User: The target is UPF0235 protein CCNA_03737 from Caulobacter vibrioides: MADGVAVTLVVRLTPRGGRDAAEGWALDADGRLYLKVRVASPPVEGAANAALIAFLAKTLKIPRSAVRLAAGETARLKRLELEGVDPADVARAFGPPN

The starting binder is a nanobody: EVQLVESGGGVVQPGRSLRLSCAASGFTLSSYNMHWVRQAPGKGLEWIGNIYRSGSTYYNPSLKSLVTISRDDSTNTLYLQMNSLRAEDTAIYYCARLETTGKNDDVGGRLGSWGKGTLVTVSS

In silico complex, binder last:
Amino acid sequence: MADGVAVTLVVRLTPRGGRDAAEGWALDADGRLYLKVRVASPPVEGAANAALIAFLAKTLKIPRSAVRLAAGETARLKRLELEGVDPADVARAFGPPN
Amino acid sequence: EVQLVESGGGVVQPGRSLRLSCAASGFTLSSYNMHWVRQAPGKGLEWIGNIYRSGSTYYNPSLKSLVTISRDDSTNTLYLQMNSLRAEDTAIYYCARLETTGKNDDVGGRLGSWGKGTLVTVSS
Repeated sequence: MADGVAVTLVVRLTPRGGRDAAEGWALDADGRLYLKVRVASPPVEGAANAALIAFLAKTLKIPRSAVRLAAGETARLKRLELEGVDPADVARAFGPPN
Repeated sequence: EVQLVESGGGVVQPGRSLRLSCAASGFTLSSYNMHWVRQAPGKGLEWIGNIYRSGSTYYNPSLKSLVTISRDDSTNTLYLQMNSLRAEDTAIYYCARLETTGKNDDVGGRLGSWGKGTLVTVSS
């Protein structure tokens, strides 16, 4: 049985955020939907990316190895691939439930 | 050809409710993560919410008490119910289809197919 389910999440990362937090969903000018995330890490790309991965893994209760930075290593908008979760899990953790 | 056609806009008084429709053709709505987005005059795009292929819905926290998204698979039509409308809700309202970059639903990403929009004017 093939088990290749992965969920793509686009994030705008702000370092030096005081504490790690997801701050809601937004659109950029090109119509790309992304999650705003703030991390307490210094504004050094490797440290900020590692803090983002740790925050997502912790919040989604998956191992860090299940969170991959697929694009945007040096960009504020980053594309991550998440294994072991589905869109409902992401929405429960970060979406705006009513 | 993929087409999205919004309707139901118009001039309404504050406090009223309005239901917008988005008729889809060229694809099956329930196979895609579908979104509502609005743009007020002179402002940027504001995400309202979405409905996943599963039927689960999620909303912009600033709007969550005012809007409901639903989908009728038998008519291939997406809906946005808006309640207690205010002047700040004046905008062009668009439905949009999330483009996928992989084999599974994306939670975020590019909204690659858009309707032309329907104007809602809330005026006393």

Where do they meet?

Expert: The structures and binding outcomes here are all computed, not measured. Numbering runs sequentially along each chain, with no antibody scheme, and residues are the binder's unless assigned to the target.

Framework residues Val37, Leu45 and Trp47 gather around target Leu27, while Tyr58 in CDR2 rests on target Gly95 and Pro96. In CDR3, Val107 meets a hydrophobic patch formed by target Val7, Leu9, Trp25, Pro87 and Val90. That loop also makes backbone hydrogen bonds to the target's strands.

User: How does Y58R+G109L alter the interaction?

Expert: The predicted interaction is diminished. Tyr58 loses the ring that lies against target Pro96, and Gly109, whose backbone bonds to target Leu33, gains bulk. Either could hurt, but the variant cannot be placed reliably.

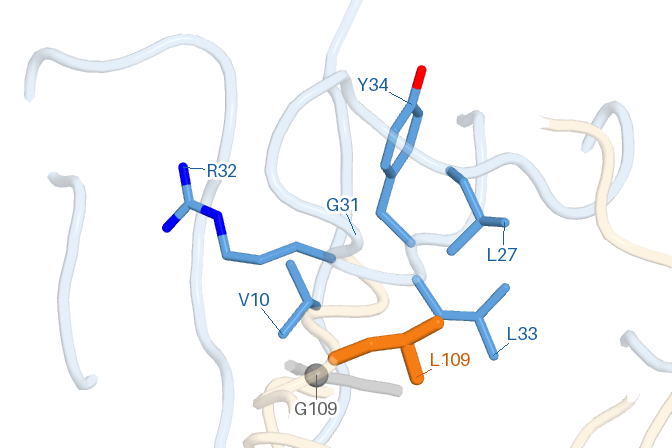
G109L near target Arg32, Leu33 and Tyr34, with the old residue gray, the new one orange and target residues blue. Throughout, dashed lines are the polar contacts of just the one model drawn; the text counts only contacts that most of the models share.

User: Does D105Q improve binding over the running best?

Expert: No, predicted binding is on a par. Like Asp105, the glutamine in CDR3 touches target Pro87, and it adds backbone hydrogen bonds to target Ala6 and Thr8. These bring no clear benefit, so the starting design stays.

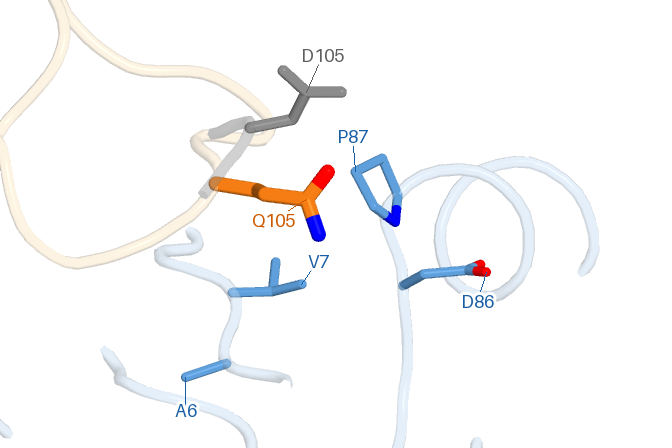
D105Q beside target Ala6, Val7 and Pro87.

User: Characterise the effect of R110V.

Expert: Unfavourable: modelled binding suffers. Arg110 in CDR3 only grazes target Gly31 and Arg32, and the valine version has no dependable placement, so the contacts leave this unexplained.

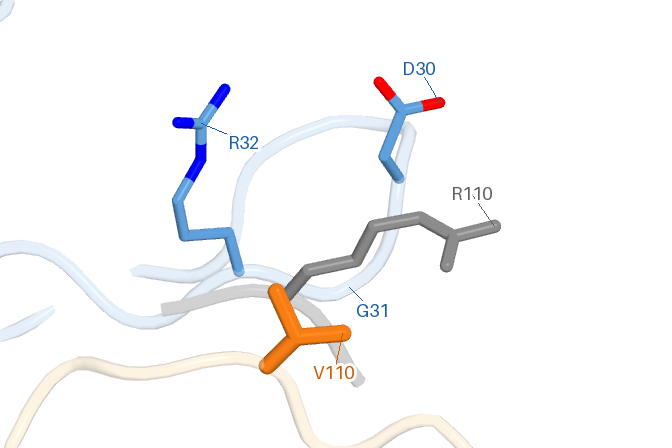
R110V beside target Asp30, Gly31 and Arg32.

User: What does L111H do to the interaction?

Expert: It is predicted to weaken. Leu111 in CDR3 lies against target Leu27 and bonds to the backbone of target Gly31. Histidine's position is uncertain, but its polar ring probably suits that hydrophobic cluster less well.

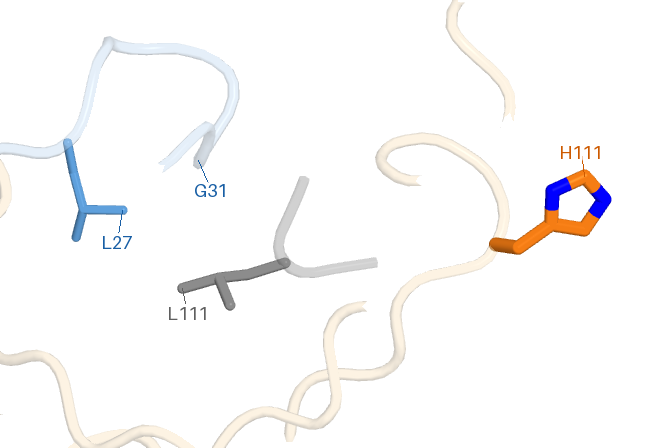
L111H near target Leu27 and Gly31.

User: Is D105Q+D106Q an improvement on the running best?

Expert: No, computed binding is about level, and the starting design stays. The swaps remove two CDR3 charges, beside target Pro87 and Thr8 respectively. The new contacts are uncertain, but neither charge seems essential in this background.

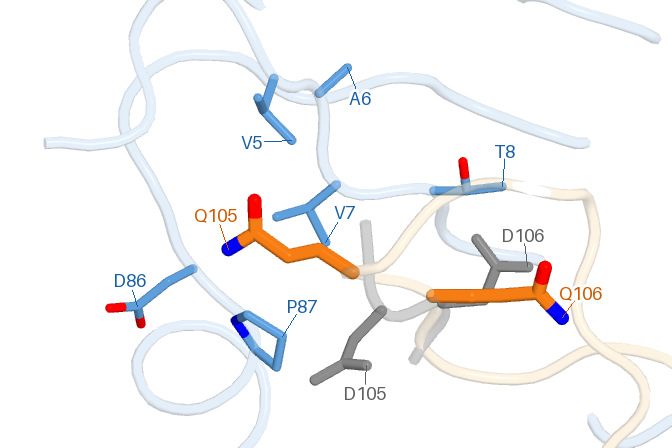
D105Q+D106Q near target Ala6, Thr8 and Pro87.

User: How would you characterise N33S?

Expert: Strongly favourable: predicted binding improves greatly. Asn33 in CDR1 has no consistent partner, whereas serine brushes target Asn98. In CDR2, Tyr52 gains contact with target Asn98, and Tyr58 with target Phe94. The smaller side chain may let the target's C-terminal tail settle closer. N33S becomes the running best.

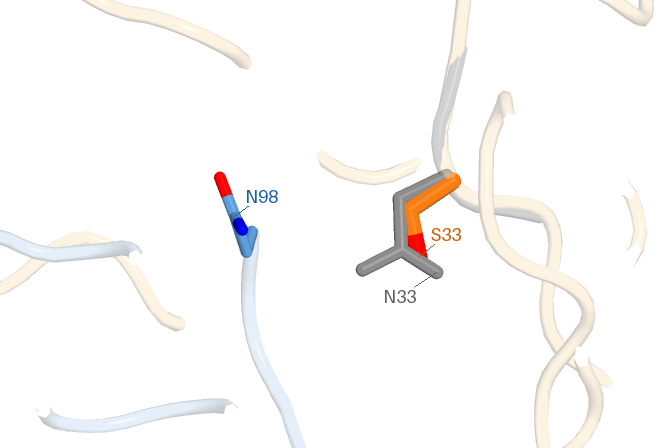
N33S beside target Asn98.

User: How does Y52A+G109N change the interaction?

Expert: It is diminished in the prediction. Tyr52 covers target Ala91, Pro96 and Asn98, while alanine scarcely reaches the last. Asn109 keeps the backbone bond to target Leu33, but the binder shifts and Tyr58 loses target Phe94. Losing the ring is a plausible cause, though this round cannot separate the swaps.

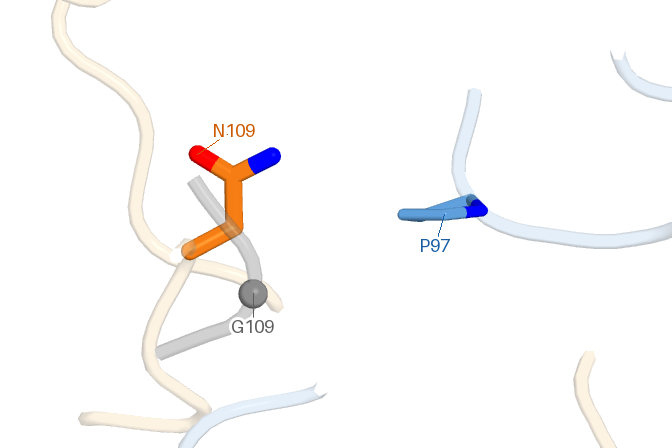
G109N with target Pro97.

User: Does R110E bind better than the running best?

Expert: No, predicted binding declines sharply. Arg110 now sits near the like charge of target Arg32, so reversing it might seem helpful. Yet glutamate only skims target Gly31 and Arg32, and Tyr52 loses target Pro96. Tyr58 and Val107 gain contacts, leaving the size of the decline unexplained.

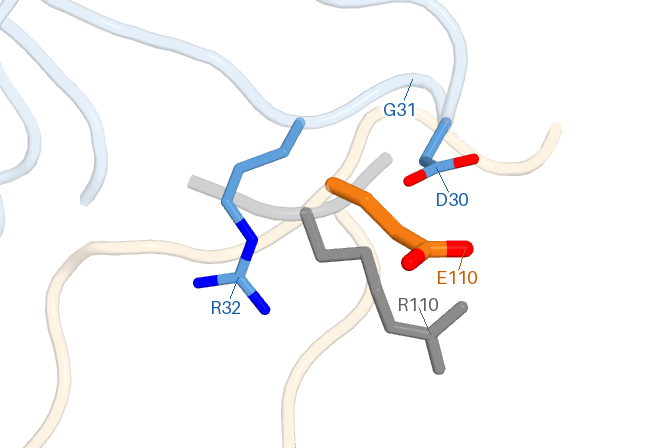
R110E beside target Asp30, Gly31 and Arg32.

User: Characterise the effect of D105S.

Expert: Very unfavourable: modelled binding suffers badly. Asp105 lightly touches target Ala6 and Thr8. With serine, both it and Val107 gain backbone bonds to target Thr8, while Asn50 loses target Pro96. The contacts give no clear cause, and extra hydrogen bonds evidently guarantee little.

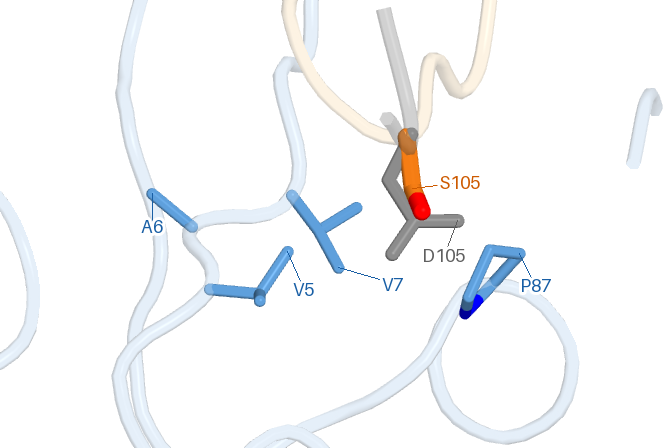
D105S near target Ala6, Val7 and Pro87.

User: State how Y58L+D106E alters the interaction.

Expert: The computed interaction is greatly diminished. Tyr58 lies along target Phe94, Gly95 and Pro96 and hydrogen-bonds to the backbone of the first, whereas Asp106 hardly reaches target Thr8. Leucine lacks both ring and hydroxyl, which may matter, but the swaps come together and yield no trustworthy arrangement.

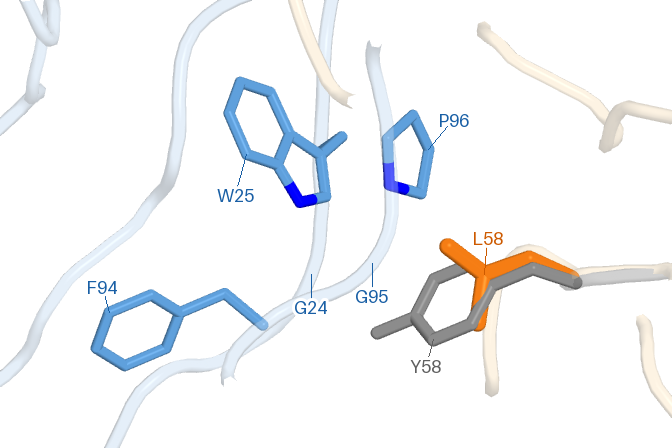
Y58L near target Phe94, Gly95 and Pro96.

User: Against the running best, does D105Y improve binding?

Expert: No, expected binding falls steeply. In place of aspartate's light contacts with target Ala6 and Thr8, tyrosine rests against target Glu81. That acidic partner may offer a large ring little hydrophobic burial.

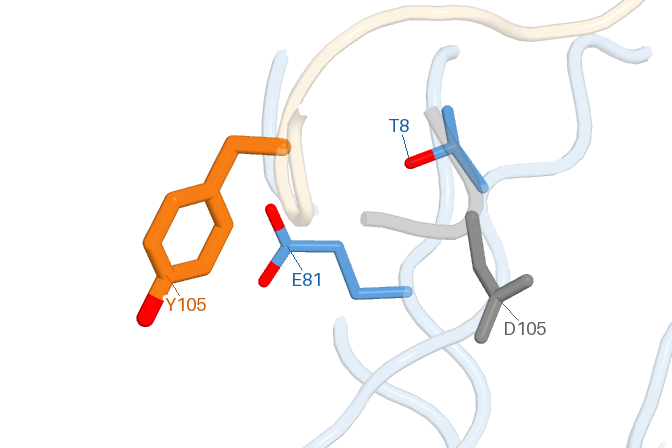
D105Y with target Thr8 and Glu81.

User: What is the effect of Y52E+L111W?

Expert: Very unfavourable: predicted binding suffers heavily. A charge replaces the Tyr52 ring that covers target Ala91, Pro96 and Asn98, and tryptophan may crowd the space Leu111 fills beside target Leu27. The new arrangement is uncertain, and neither swap can be singled out.

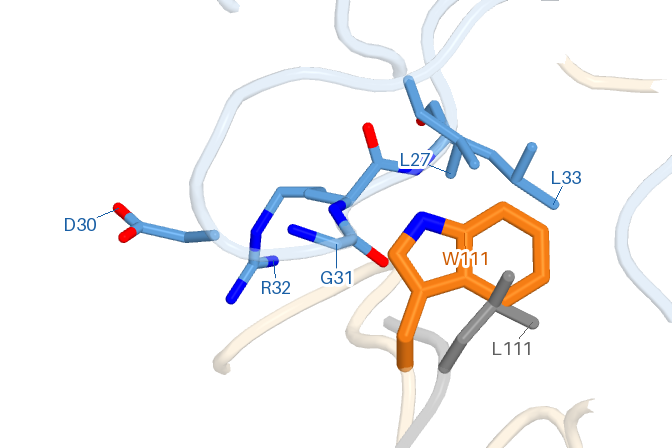
L111W near target Leu27, Gly31 and Leu33.

User: How does D105V alter the interaction?

Expert: The modelled interaction is much weaker. Asp105 only brushes target Ala6 and Thr8, and valine's contacts are unresolved. Small polar, aromatic and branched replacements all fare badly alongside Ser33, so Asp105 may support the loop in this background in a way its sparse contacts do not show.

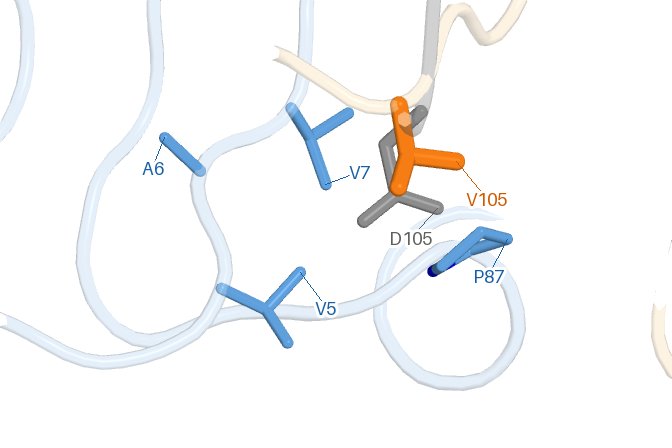
D105V near target Ala6, Val7 and Pro87.

User: Does G108Y+R110V bind better than the running best?

Expert: Yes, predicted binding improves. Gly108 scarcely reaches target Pro97, whereas tyrosine nestles among target Val7, Trp25, Pro87, Val90 and Pro97. Val110 leans on target Arg32 without arginine's like charge. Ser33 gains a hydrogen bond to the backbone of target Pro97, though Tyr58 loses target Phe94.

Filling the hydrophobic patch is a plausible explanation, since R110V alone fares worse in the starting design, but neither swap is isolated in this background. Both join N33S in the running best.

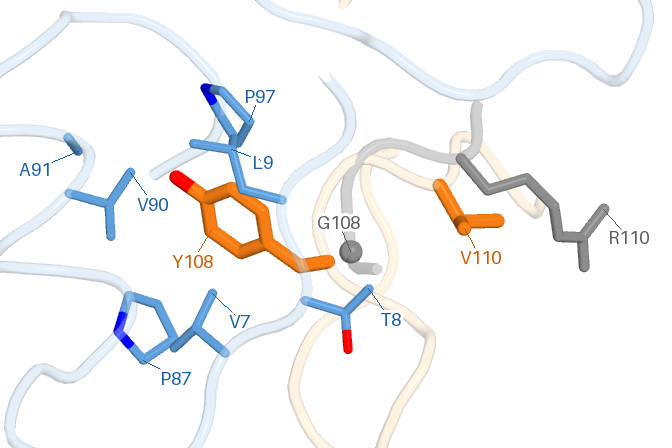
G108Y+R110V with target Val7, Pro87, Val90 and Pro97.

User: Characterise the effect of E99G.

Expert: Strongly unfavourable: computed binding drops a long way. Glu99 in CDR3 has no regular target partner, and the variant cannot be positioned with confidence, so contacts do not explain this. Glycine may loosen the base of the loop.

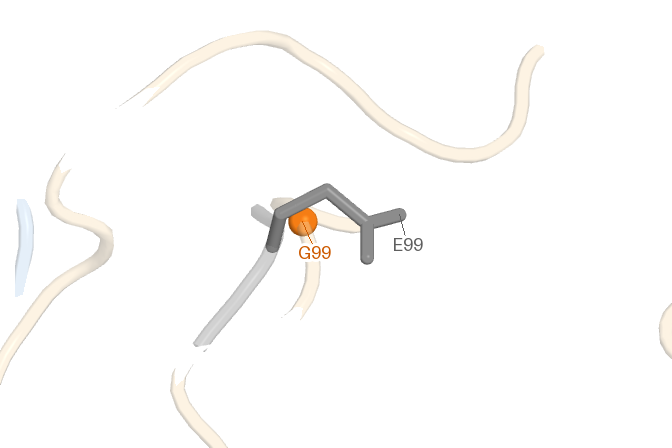
E99G, with no target residue close enough to be drawn.

User: What does Y108W+G109A do to the interaction?

Expert: It is predicted to weaken greatly. Tryptophan may be too large for tyrosine's niche by target Trp25 and Pro87, and alanine adds a methyl group where Gly109 bonds to target Leu33. With the new contacts uncertain, either could be responsible.

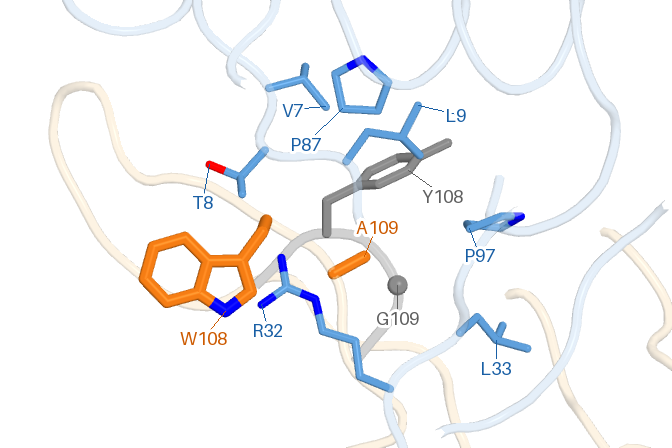
Y108W+G109A near target Val7, Leu33, Pro87 and Pro97.

User: Does G109A alone improve on the running best?

Expert: No, expected binding declines sharply. Alanine's placement is unreliable, but pairing with the backbone of target Leu33 may require glycine's small size or flexibility, which fits the decline in every round that replaces it. Since this swap is enough for a large loss, the effect of Trp108 remains unknown.

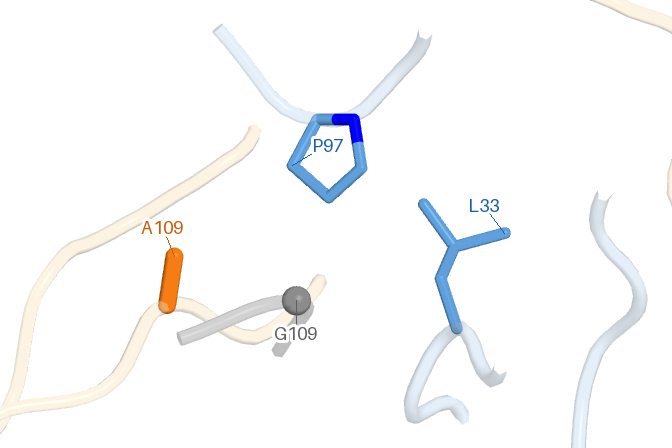
G109A near target Leu33 and Pro97.

User: Which design is best overall?

Expert: N33S+G108Y+R110V, predicted to bind far better than the start, with moderate confidence in its interface: EVQLVESGGGVVQPGRSLRLSCAASGFTLSSYSMHWVRQAPGKGLEWIGNIYRSGSTYYNPSLKSLVTISRDDSTNTLYLQMNSLRAEDTAIYYCARLETTGKNDDVYGVLGSWGKGTLVTVSS

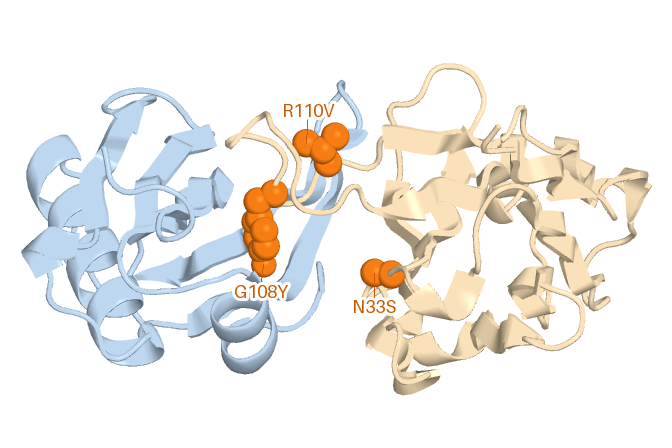
The final complex, with the target pale blue, the binder pale orange and the side chains changed by N33S+G108Y+R110V as orange spheres.

User: What does this target want from a binder?

Expert: The predictions favour covering three areas. Target Leu27 takes a hydrophobic cluster of Val37, Leu45, Trp47 and Leu111. The target's tail, Pro96 to Asn98, suits a small polar residue at binder position 33, with aromatic rings at 52 and 58. The patch around target Trp25 and Pro87 accommodates Tyr108, introduced together with an uncharged Val110, while Gly109 and Leu111 bond to the target's strand backbone.

They also favour keeping Glu99 and, alongside Ser33, Asp105, despite their sparse contacts. They argue against adding a side chain at 109, glutamate at 110 and histidine at 111. Removing the rings at 52 or 58 also looks risky, though that evidence comes only from paired swaps.